# Editing a minibinder against a nucleotidyl transferase domain

The surface this binder covers spans strands, helices and loops, with a patch of phenylalanine, methionine and isoleucine beside charged and polar side chains. It belongs to a polymerase nucleotidyl transferase domain-containing protein from Bacteroidales. All structures and binding effects here are computed, not measured.

Target: METTQEIVDRLRAYKEKFADKYGIEQLGLFGSVARGEQDEKSDIDVIIKLRRPSCFTCFGIQEELRKLFHRKVDLITLHENMFHSFCQNLERDAIYI

Starting binder, 81 residues: MRMTKEEARKELRRLARINPEAGRLADEIREKAIEEGDISAKVHKLGVKLLKFLQEEMGISYQKAYSIVDTYLDAIQEELN

Structure prediction before any mutation:
């Protein structure tokens, strides 16, 4: 099982390679992986902001990341009207790439 | 008066009587949050789904739907703590 830092390093490489192609403004890791509390069943929770919002682009990125990590990846789009409890959890945990 | 956590639960029960899918979605949110131990990405996505359902299928304004779902999630977070 990859460590939190190894996952961060691979996400950073992914962003460096694909940020211009997909218009990635922000990419972050959160949830149990970011807290260092993951187990083998844990999803990799990823937060993303695109310069030009696109459900198709987000779905494509999610599928690419699932292939990259060989694990479940949940991609969340960062937007202004996120729920308060979720936003608090992001502020607590997120590692932005 | 601002909506309390108890009022949000009560309002969701009322809405579930009108349209059972609102109740099913609310239950799914709670079950997932307990399973995850947190208001996780999956729980957040389910919250968005319920918010959209309240707006699109039940004709509730965005502001009211957001307040119901947001307060409901806060209540769940408190229970997890």
């Amino acid at each position: 099982m990859e460590t939190t830092q190894e996952i961060v390093d691979r996400l950073r490489a992914y962003k460096e390679k694909f940020a211009d192609k997909y218009g990635i403004e922000q990419l972050g890791l959160f949830g149990s992986v970011a807290r260092g509390e993951q187990d083998e069943k844990s999803d990799i929770d990823v937060i993303i902001k695109l310069r030009r919002p696109s459900c198709f682009t987000c779905f494509g990125i999610q599928e690419e990341l699932r292939k990259l990590f060989h694990r479940k990846v949940d991609l969340i789009t960062l937007h202004e009207n996120m729920f308060h409890s979720f936003c608090q959890n992001l502020e607590r945990d997120a590692i932005y790439i | 008066m601002r909506m309390t956590k108890e009022e949000a639960r009560k309002e969701l029960r009322r809405l579930a009587r009108i349209n059972p899918e609102a109740g099913r979605l609310a239950d799914e949110i709670r079950e997932k949050a307990i399973e995850e131990g947190d208001i996780s990405a999956k729980v957040h996505k389910l919250g968005v789904k319920l918010l959209k359902f309240l707006q699109e299928e039940m004709g509730i304004s965005y502001q009211k739907a957001y307040s119901i779902v947001d307060t409901y999630l806060d209540a769940i977070q408190e229970e997890l703590n």

Each mutant is made from, and compared with, the best design so far, called the template. Edits always refer to the binder.

## Asp38→Tyr

In a binder loop, Asp38 forms salt bridges with target Arg35 and Arg92, hydrogen-bonds to Asn89 and lies near Asp93. Should a tyrosine here bind worse than the template?

Prediction: Yes, worse. Tyrosine touches target Arg35 and Asn89 and hydrogen-bonds to the arginine, but this probably cannot make up for the lost charge pairing.

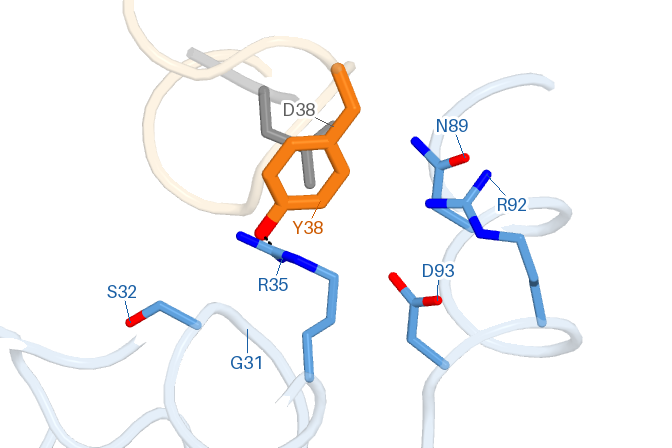
Asp38→Tyr near target Arg35, Asn89 and Arg92, with the old side chain gray, the new one orange and target residues blue. In every panel, a dashed line is a polar contact in that particular model; the text follows the consensus of the predictions, so the two can differ.

## Ile39→Leu

Next along the binder loop, Ile39 rests against target Ser85 and Phe86 and makes a backbone hydrogen bond with Asn89. Does leucine raise binding?

Prediction: It does, and this mutant becomes the template. Of those partners, leucine keeps only Ser85, while binder Ala41 gains a backbone hydrogen bond with target Asp45. The loop may settle differently, but the contacts do not clearly explain the gain.

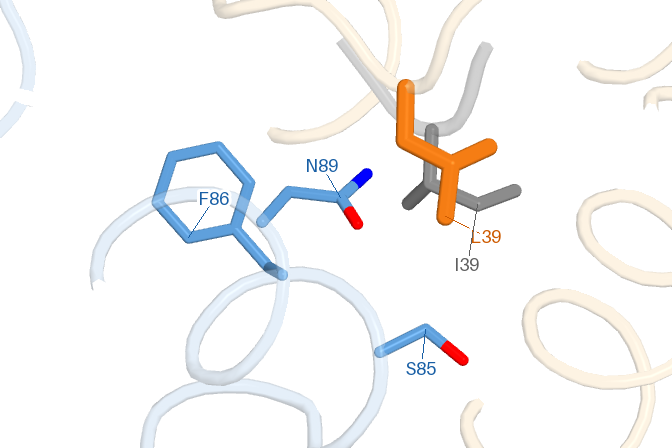
Ile39→Leu beside target Ser85, Phe86 and Asn89.

## Asp38→Val, Leu39→Ile, Lys45→Arg

Binder Asp38 pairs with the target arginines, and Leu39 touches target Ser85. Lys45, in binder helix 3, meets target Gln62, Asp74 and Ile76. What is the expected effect of these edits?

Prediction: Diminished binding. Arginine keeps only the salt bridge to target Asp74, valine cannot pair with a charge, and isoleucine undoes the earlier gain. Each may contribute.

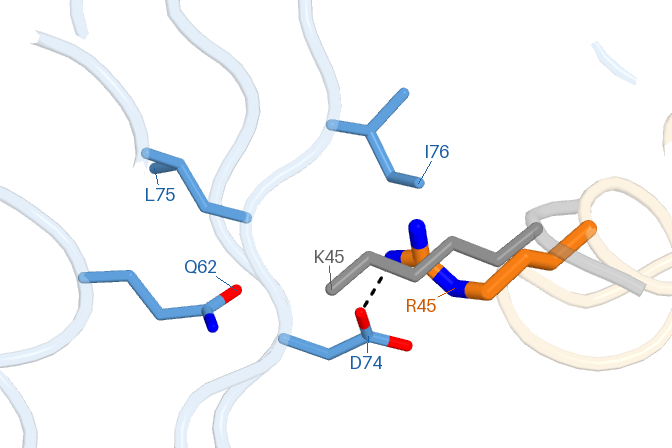
Lys45→Arg near target Gln62, Asp74 and Ile76.

## Ala41→Lys, His44→Arg, Asp70→Val

In binder helix 3, Ala41 sits against target Phe30, Asp45 and Asp74, and His44 against target Ile76, Phe83 and Phe86. Asp70, in helix 4, touches target Phe83 and hydrogen-bonds to the His84 backbone. Do these edits loosen the hold?

Prediction: Yes, greatly, and no reliable bound arrangement emerges. Long, charged side chains may fit poorly against this partly hydrophobic surface.

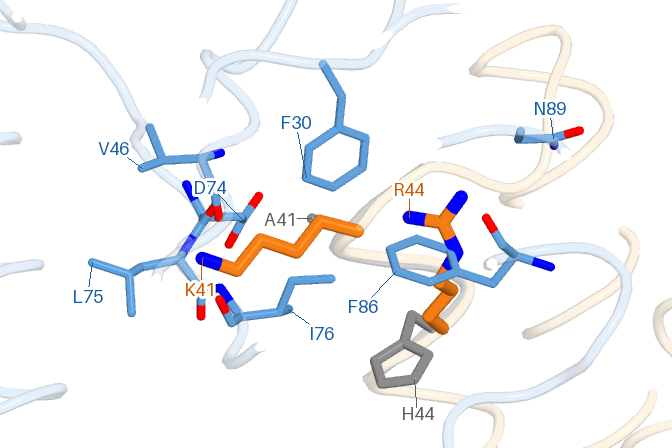
His44→Arg and Ala41→Lys laid onto the template's pose, near target Phe30, Ile76 and Phe86.

## Asp38→Trp, Ala41→Arg, Gln77→Leu

Binder Asp38 bridges to the target arginines, Ala41 nestles against target Asp45, and Gln77 in helix 4 hydrogen-bonds to target Asn89. Should this mutant bind worse?

Prediction: Yes, far worse. The binder adopts a different pose, with tryptophan against target Ser54, Cys55 and Thr77 and the new arginine near the like-charged target Arg66. The original site may not accommodate the added bulk.

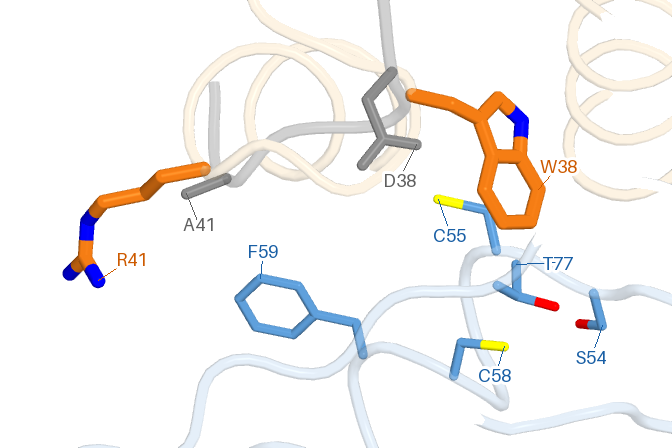
Asp38→Trp and Ala41→Arg near target Ser54, Cys55 and Thr77, with the old binder laid onto the new pose.

## Glu36→Asp, Leu51→Gly, Val69→Trp

Binder Glu36, in helix 2, lies near target Asp43. Leu51 in helix 3 grazes target Phe83, and Val69 in helix 4 presses against it. Do these edits raise binding?

Prediction: They lower it sharply, leaving the binder's placement uncertain. Glycine may destabilize its helix, or tryptophan may crowd target Phe83.

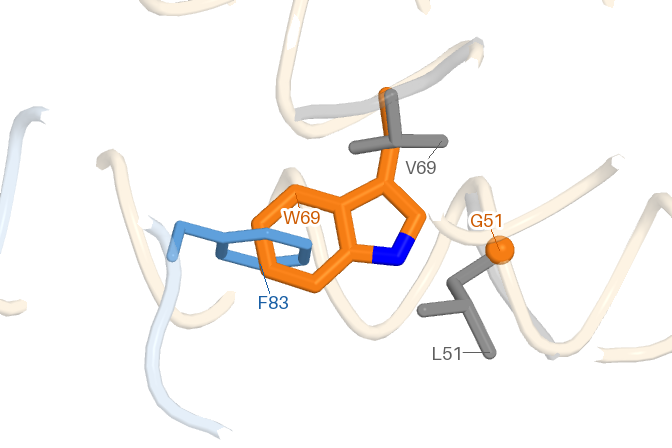
Val69→Trp and Leu51→Gly laid onto the template's pose around target Phe83.

## Asp38→Gly, Tyr66→Asn, Asp74→Lys

Binder Asp38 pairs with the target arginines. In binder helix 4, Tyr66 touches target Phe83 and hydrogen-bonds to the Met82 backbone, while the binder's own Asp74 bonds to target Ser85. What effect should we expect?

Prediction: Weaker binding. Lysine reaches target His84 and Ser85, but glycine loses the salt bridges and asparagine hardly reaches target Phe83. Those losses plausibly dominate.

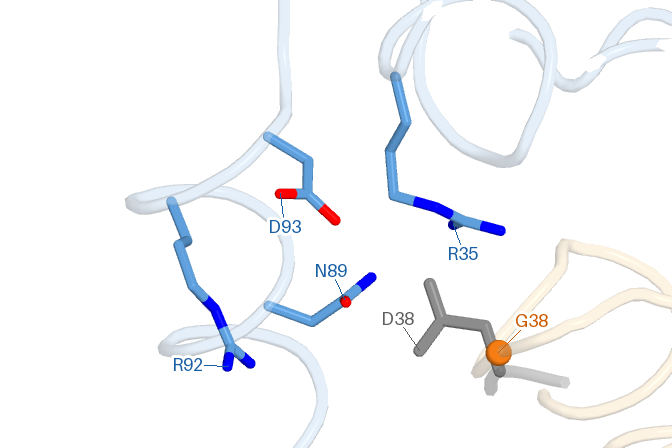
Asp38→Gly near target Arg35, Asn89 and Arg92.

## Tyr66→His, Asp70→Ile, Gln77→Asn

Along binder helix 4, the old residues hydrogen-bond to target Met82, His84 and Asn89, respectively. Does replacing them reduce the hold?

Prediction: Yes, severely, and the complex cannot be modelled with confidence. Isoleucine's side chain cannot hydrogen-bond and asparagine may fall short, though the effects cannot be separated.

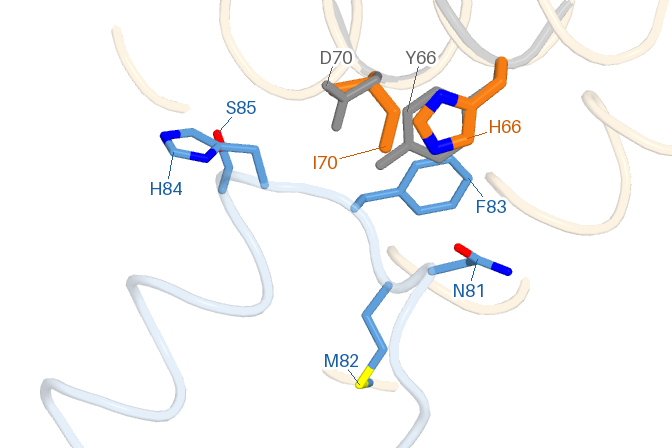
Asp70→Ile and Tyr66→His laid onto the template's pose, beside target Met82, Phe83 and His84.

## Val69→Met, Asp70→Glu, Asp74→Ala

Binder Val69 and Asp70 flank target Phe83, and binder Asp74 bonds to target Ser85. Should this mutant fall behind the template?

Prediction: Yes, far behind, with no dependable pose. Longer side chains may spoil the fit around target Phe83, while alanine removes a hydrogen-bonding group.

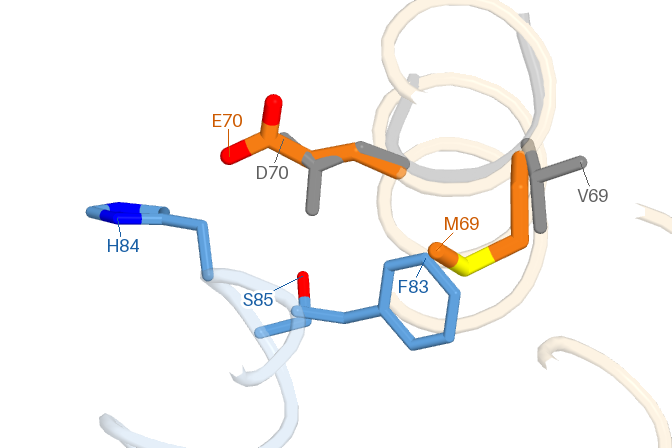
Asp70→Glu and Val69→Met laid onto the template's pose, beside target Phe83, His84 and Ser85.

## Ala41→Ile

Binder Ala41 lies against target Phe30, Asp45 and Asp74, with a backbone hydrogen bond to Asp45. Does isoleucine raise binding?

Prediction: It doesn't; it lowers it. Isoleucine reaches target Ile76 and Phe86, but the backbone bond disappears, and binder Lys45 loses target Gln62, Asp74 and Ile76. The extra bulk seems to displace useful contacts.

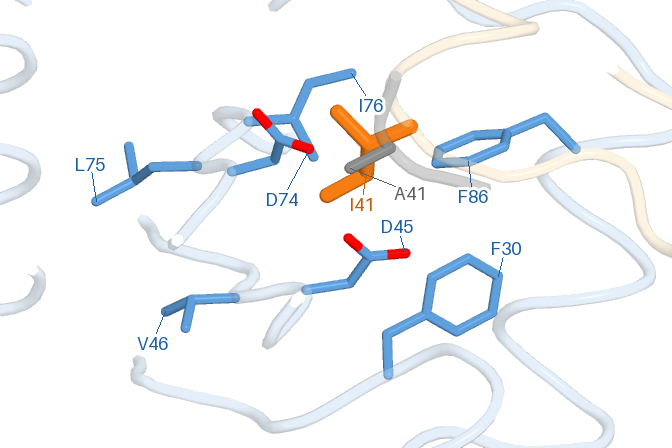
Ala41→Ile among target Phe30, Asp45, Asp74, Ile76 and Phe86.

## Glu36→Arg, Val48→Ala, Asp74→Leu

Binder Glu36 faces target Asp43, Val48 in helix 3 brushes target Phe83, and binder Asp74 bonds to target Ser85. What is the expected effect?

Prediction: Diminished binding. Arginine gains a salt bridge with target Asp39, and alanine still skims Phe83. Leucine touches target His84 and Ser85 without hydrogen bonding, one possible cause of the decline.

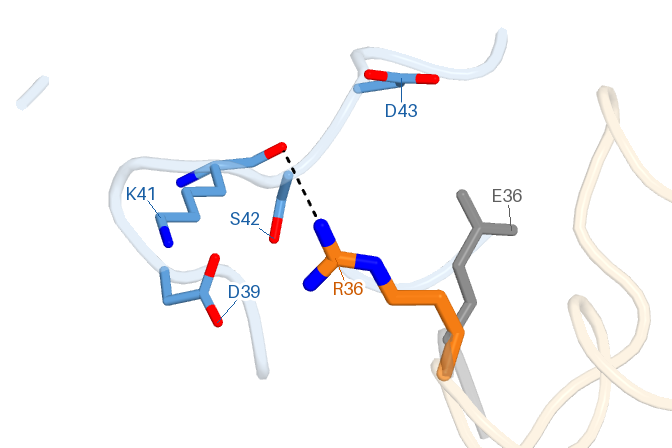
Glu36→Arg near target Asp39, Lys41 and Asp43.

## Glu36→Lys

Binder Glu36 puts its negative charge close to that of target Asp43. Does reversing it reduce the hold?

Prediction: No, the hold is about the same, and the template stays. Lysine forms a salt bridge with target Asp43, but such pairs can add little when water competes for them, as may happen here.

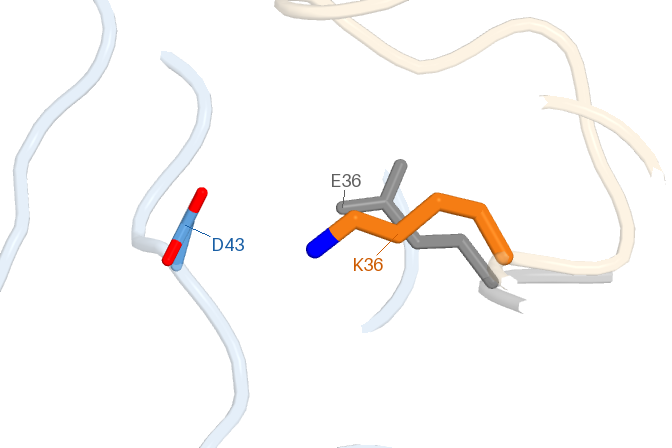
Glu36→Lys beside target Asp43.

## Arg17→Lys, Glu31→Lys, Tyr66→Phe

Binder Arg17 and Glu31, in helices 1 and 2, make no lasting target contact. Binder Tyr66 touches target Phe83 and bonds to the Met82 backbone. Should this mutant bind worse?

Prediction: No, it should bind better, and all three edits enter the template. Phenylalanine gives up the hydrogen bond but lies against target Asn81, Met82 and Phe83, and binder Asp74 gains a bond to target His84. Closer packing of the ring is a plausible reason, though the lysines may contribute.

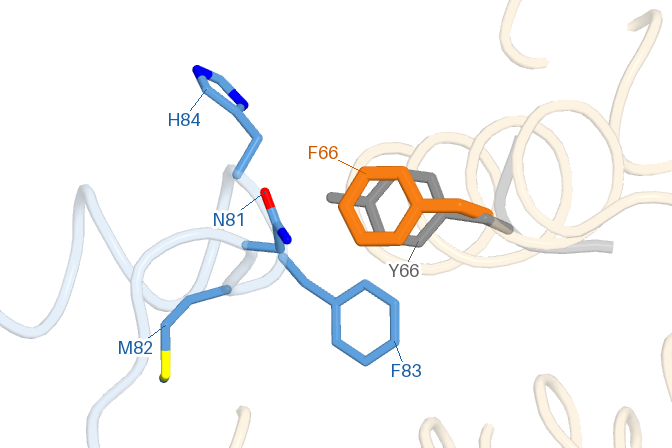
Tyr66→Phe beside target Asn81, Met82 and Phe83.

## Leu39→Trp, Leu73→His, Asp74→Gln

Binder Leu39 now touches target Phe86. In helix 4, Leu73 meets target Phe83, and binder Asp74 bonds to target His84 and Ser85. Do these edits raise binding?

Prediction: They lower it greatly. Tryptophan still touches target Phe86, but histidine leaves Phe83 and glutamine loses the hydrogen bonds, suggesting a weakened grip by helix 4.

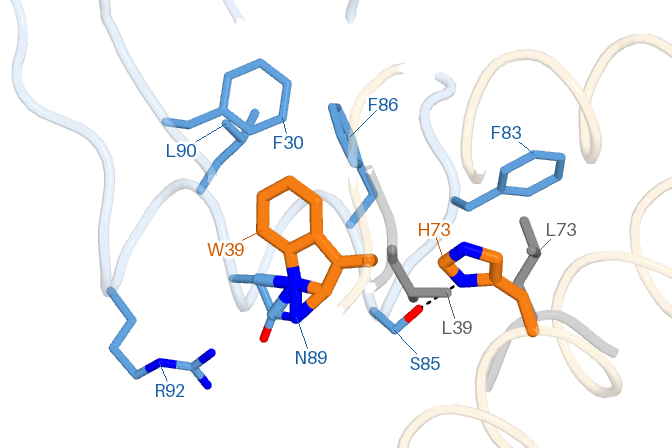
Leu39→Trp and Leu73→His near target Phe83, Ser85 and Phe86.

## Asp38→Pro, Phe66→Ser, Val69→Leu

Binder Asp38 pairs with target Arg35, while binder Phe66 and Val69 meet the target's Phe83 loop. What effect should we expect?

Prediction: Much weaker binding, without a trustworthy pose. Losing both the salt bridge and the aromatic ring is a likely explanation.

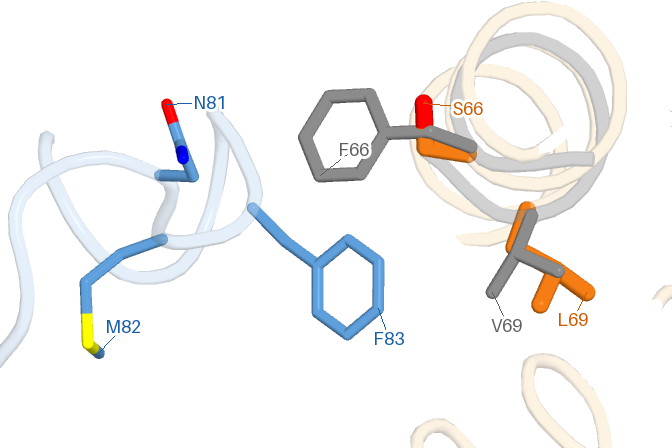
Phe66→Ser and Val69→Leu laid onto the template's pose, beside target Asn81, Met82 and Phe83.

## Ala41→Tyr

Binder Ala41 tucks against target Asp45 and Asp74, keeping its backbone bond to Asp45. Does tyrosine reduce the hold?

Prediction: Yes, greatly. The ring reaches target Ile76 and Phe86 but loses Asp45. As with isoleucine, the space appears too tight.

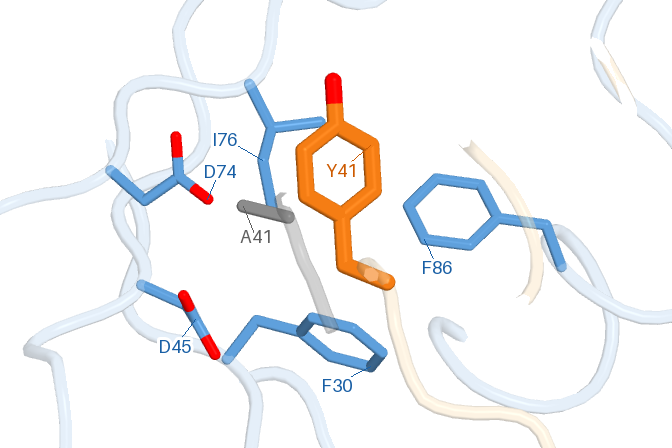
Ala41→Tyr among target Phe30, Asp45, Asp74, Ile76 and Phe86.

## What this target wants

The best design carries Arg17→Lys, Glu31→Lys, Ile39→Leu and Tyr66→Phe. It is predicted to bind far better than the start, with a confidently modelled interface.

Final binder: MRMTKEEARKELRRLAKINPEAGRLADEIRKKAIEEGDLSAKVHKLGVKLLKFLQEEMGISYQKAFSIVDTYLDAIQEELN

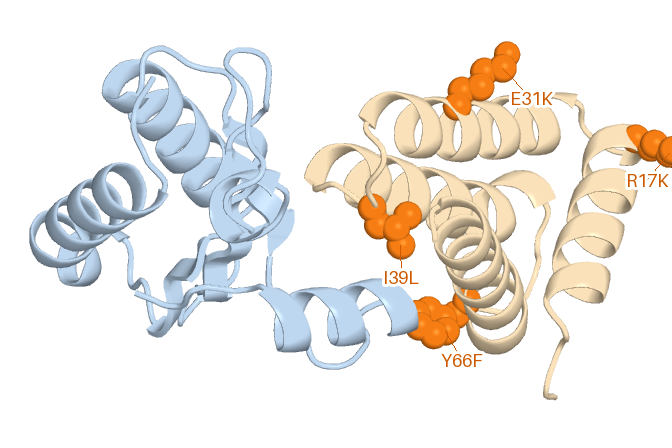
The final complex, with the target pale blue, the binder pale orange and side chains that differ from the start as orange spheres.

The predictions favor a close fit around target Phe83, supplied by binder His44, Phe66, Val69, Asp70 and Leu73. Alongside it, binder Asp70, Asp74 and Gln77 offer hydrogen bonds to target His84, Ser85 and Asn89. These positions change only in combination, so their individual needs remain inferences.

Elsewhere on the binder, the predictions favor aspartate at 38 facing target Arg35, leucine over isoleucine at 39, and a small alanine at 41, which seems to let Lys45 reach target Asp74. Reversing the charge at 36 with lysine brings no computed benefit. The changes to avoid, by these predictions, are adding bulk at 41, removing the acid at 38, and stripping helix 4 of its hydrophobic contacts or hydrogen bonds.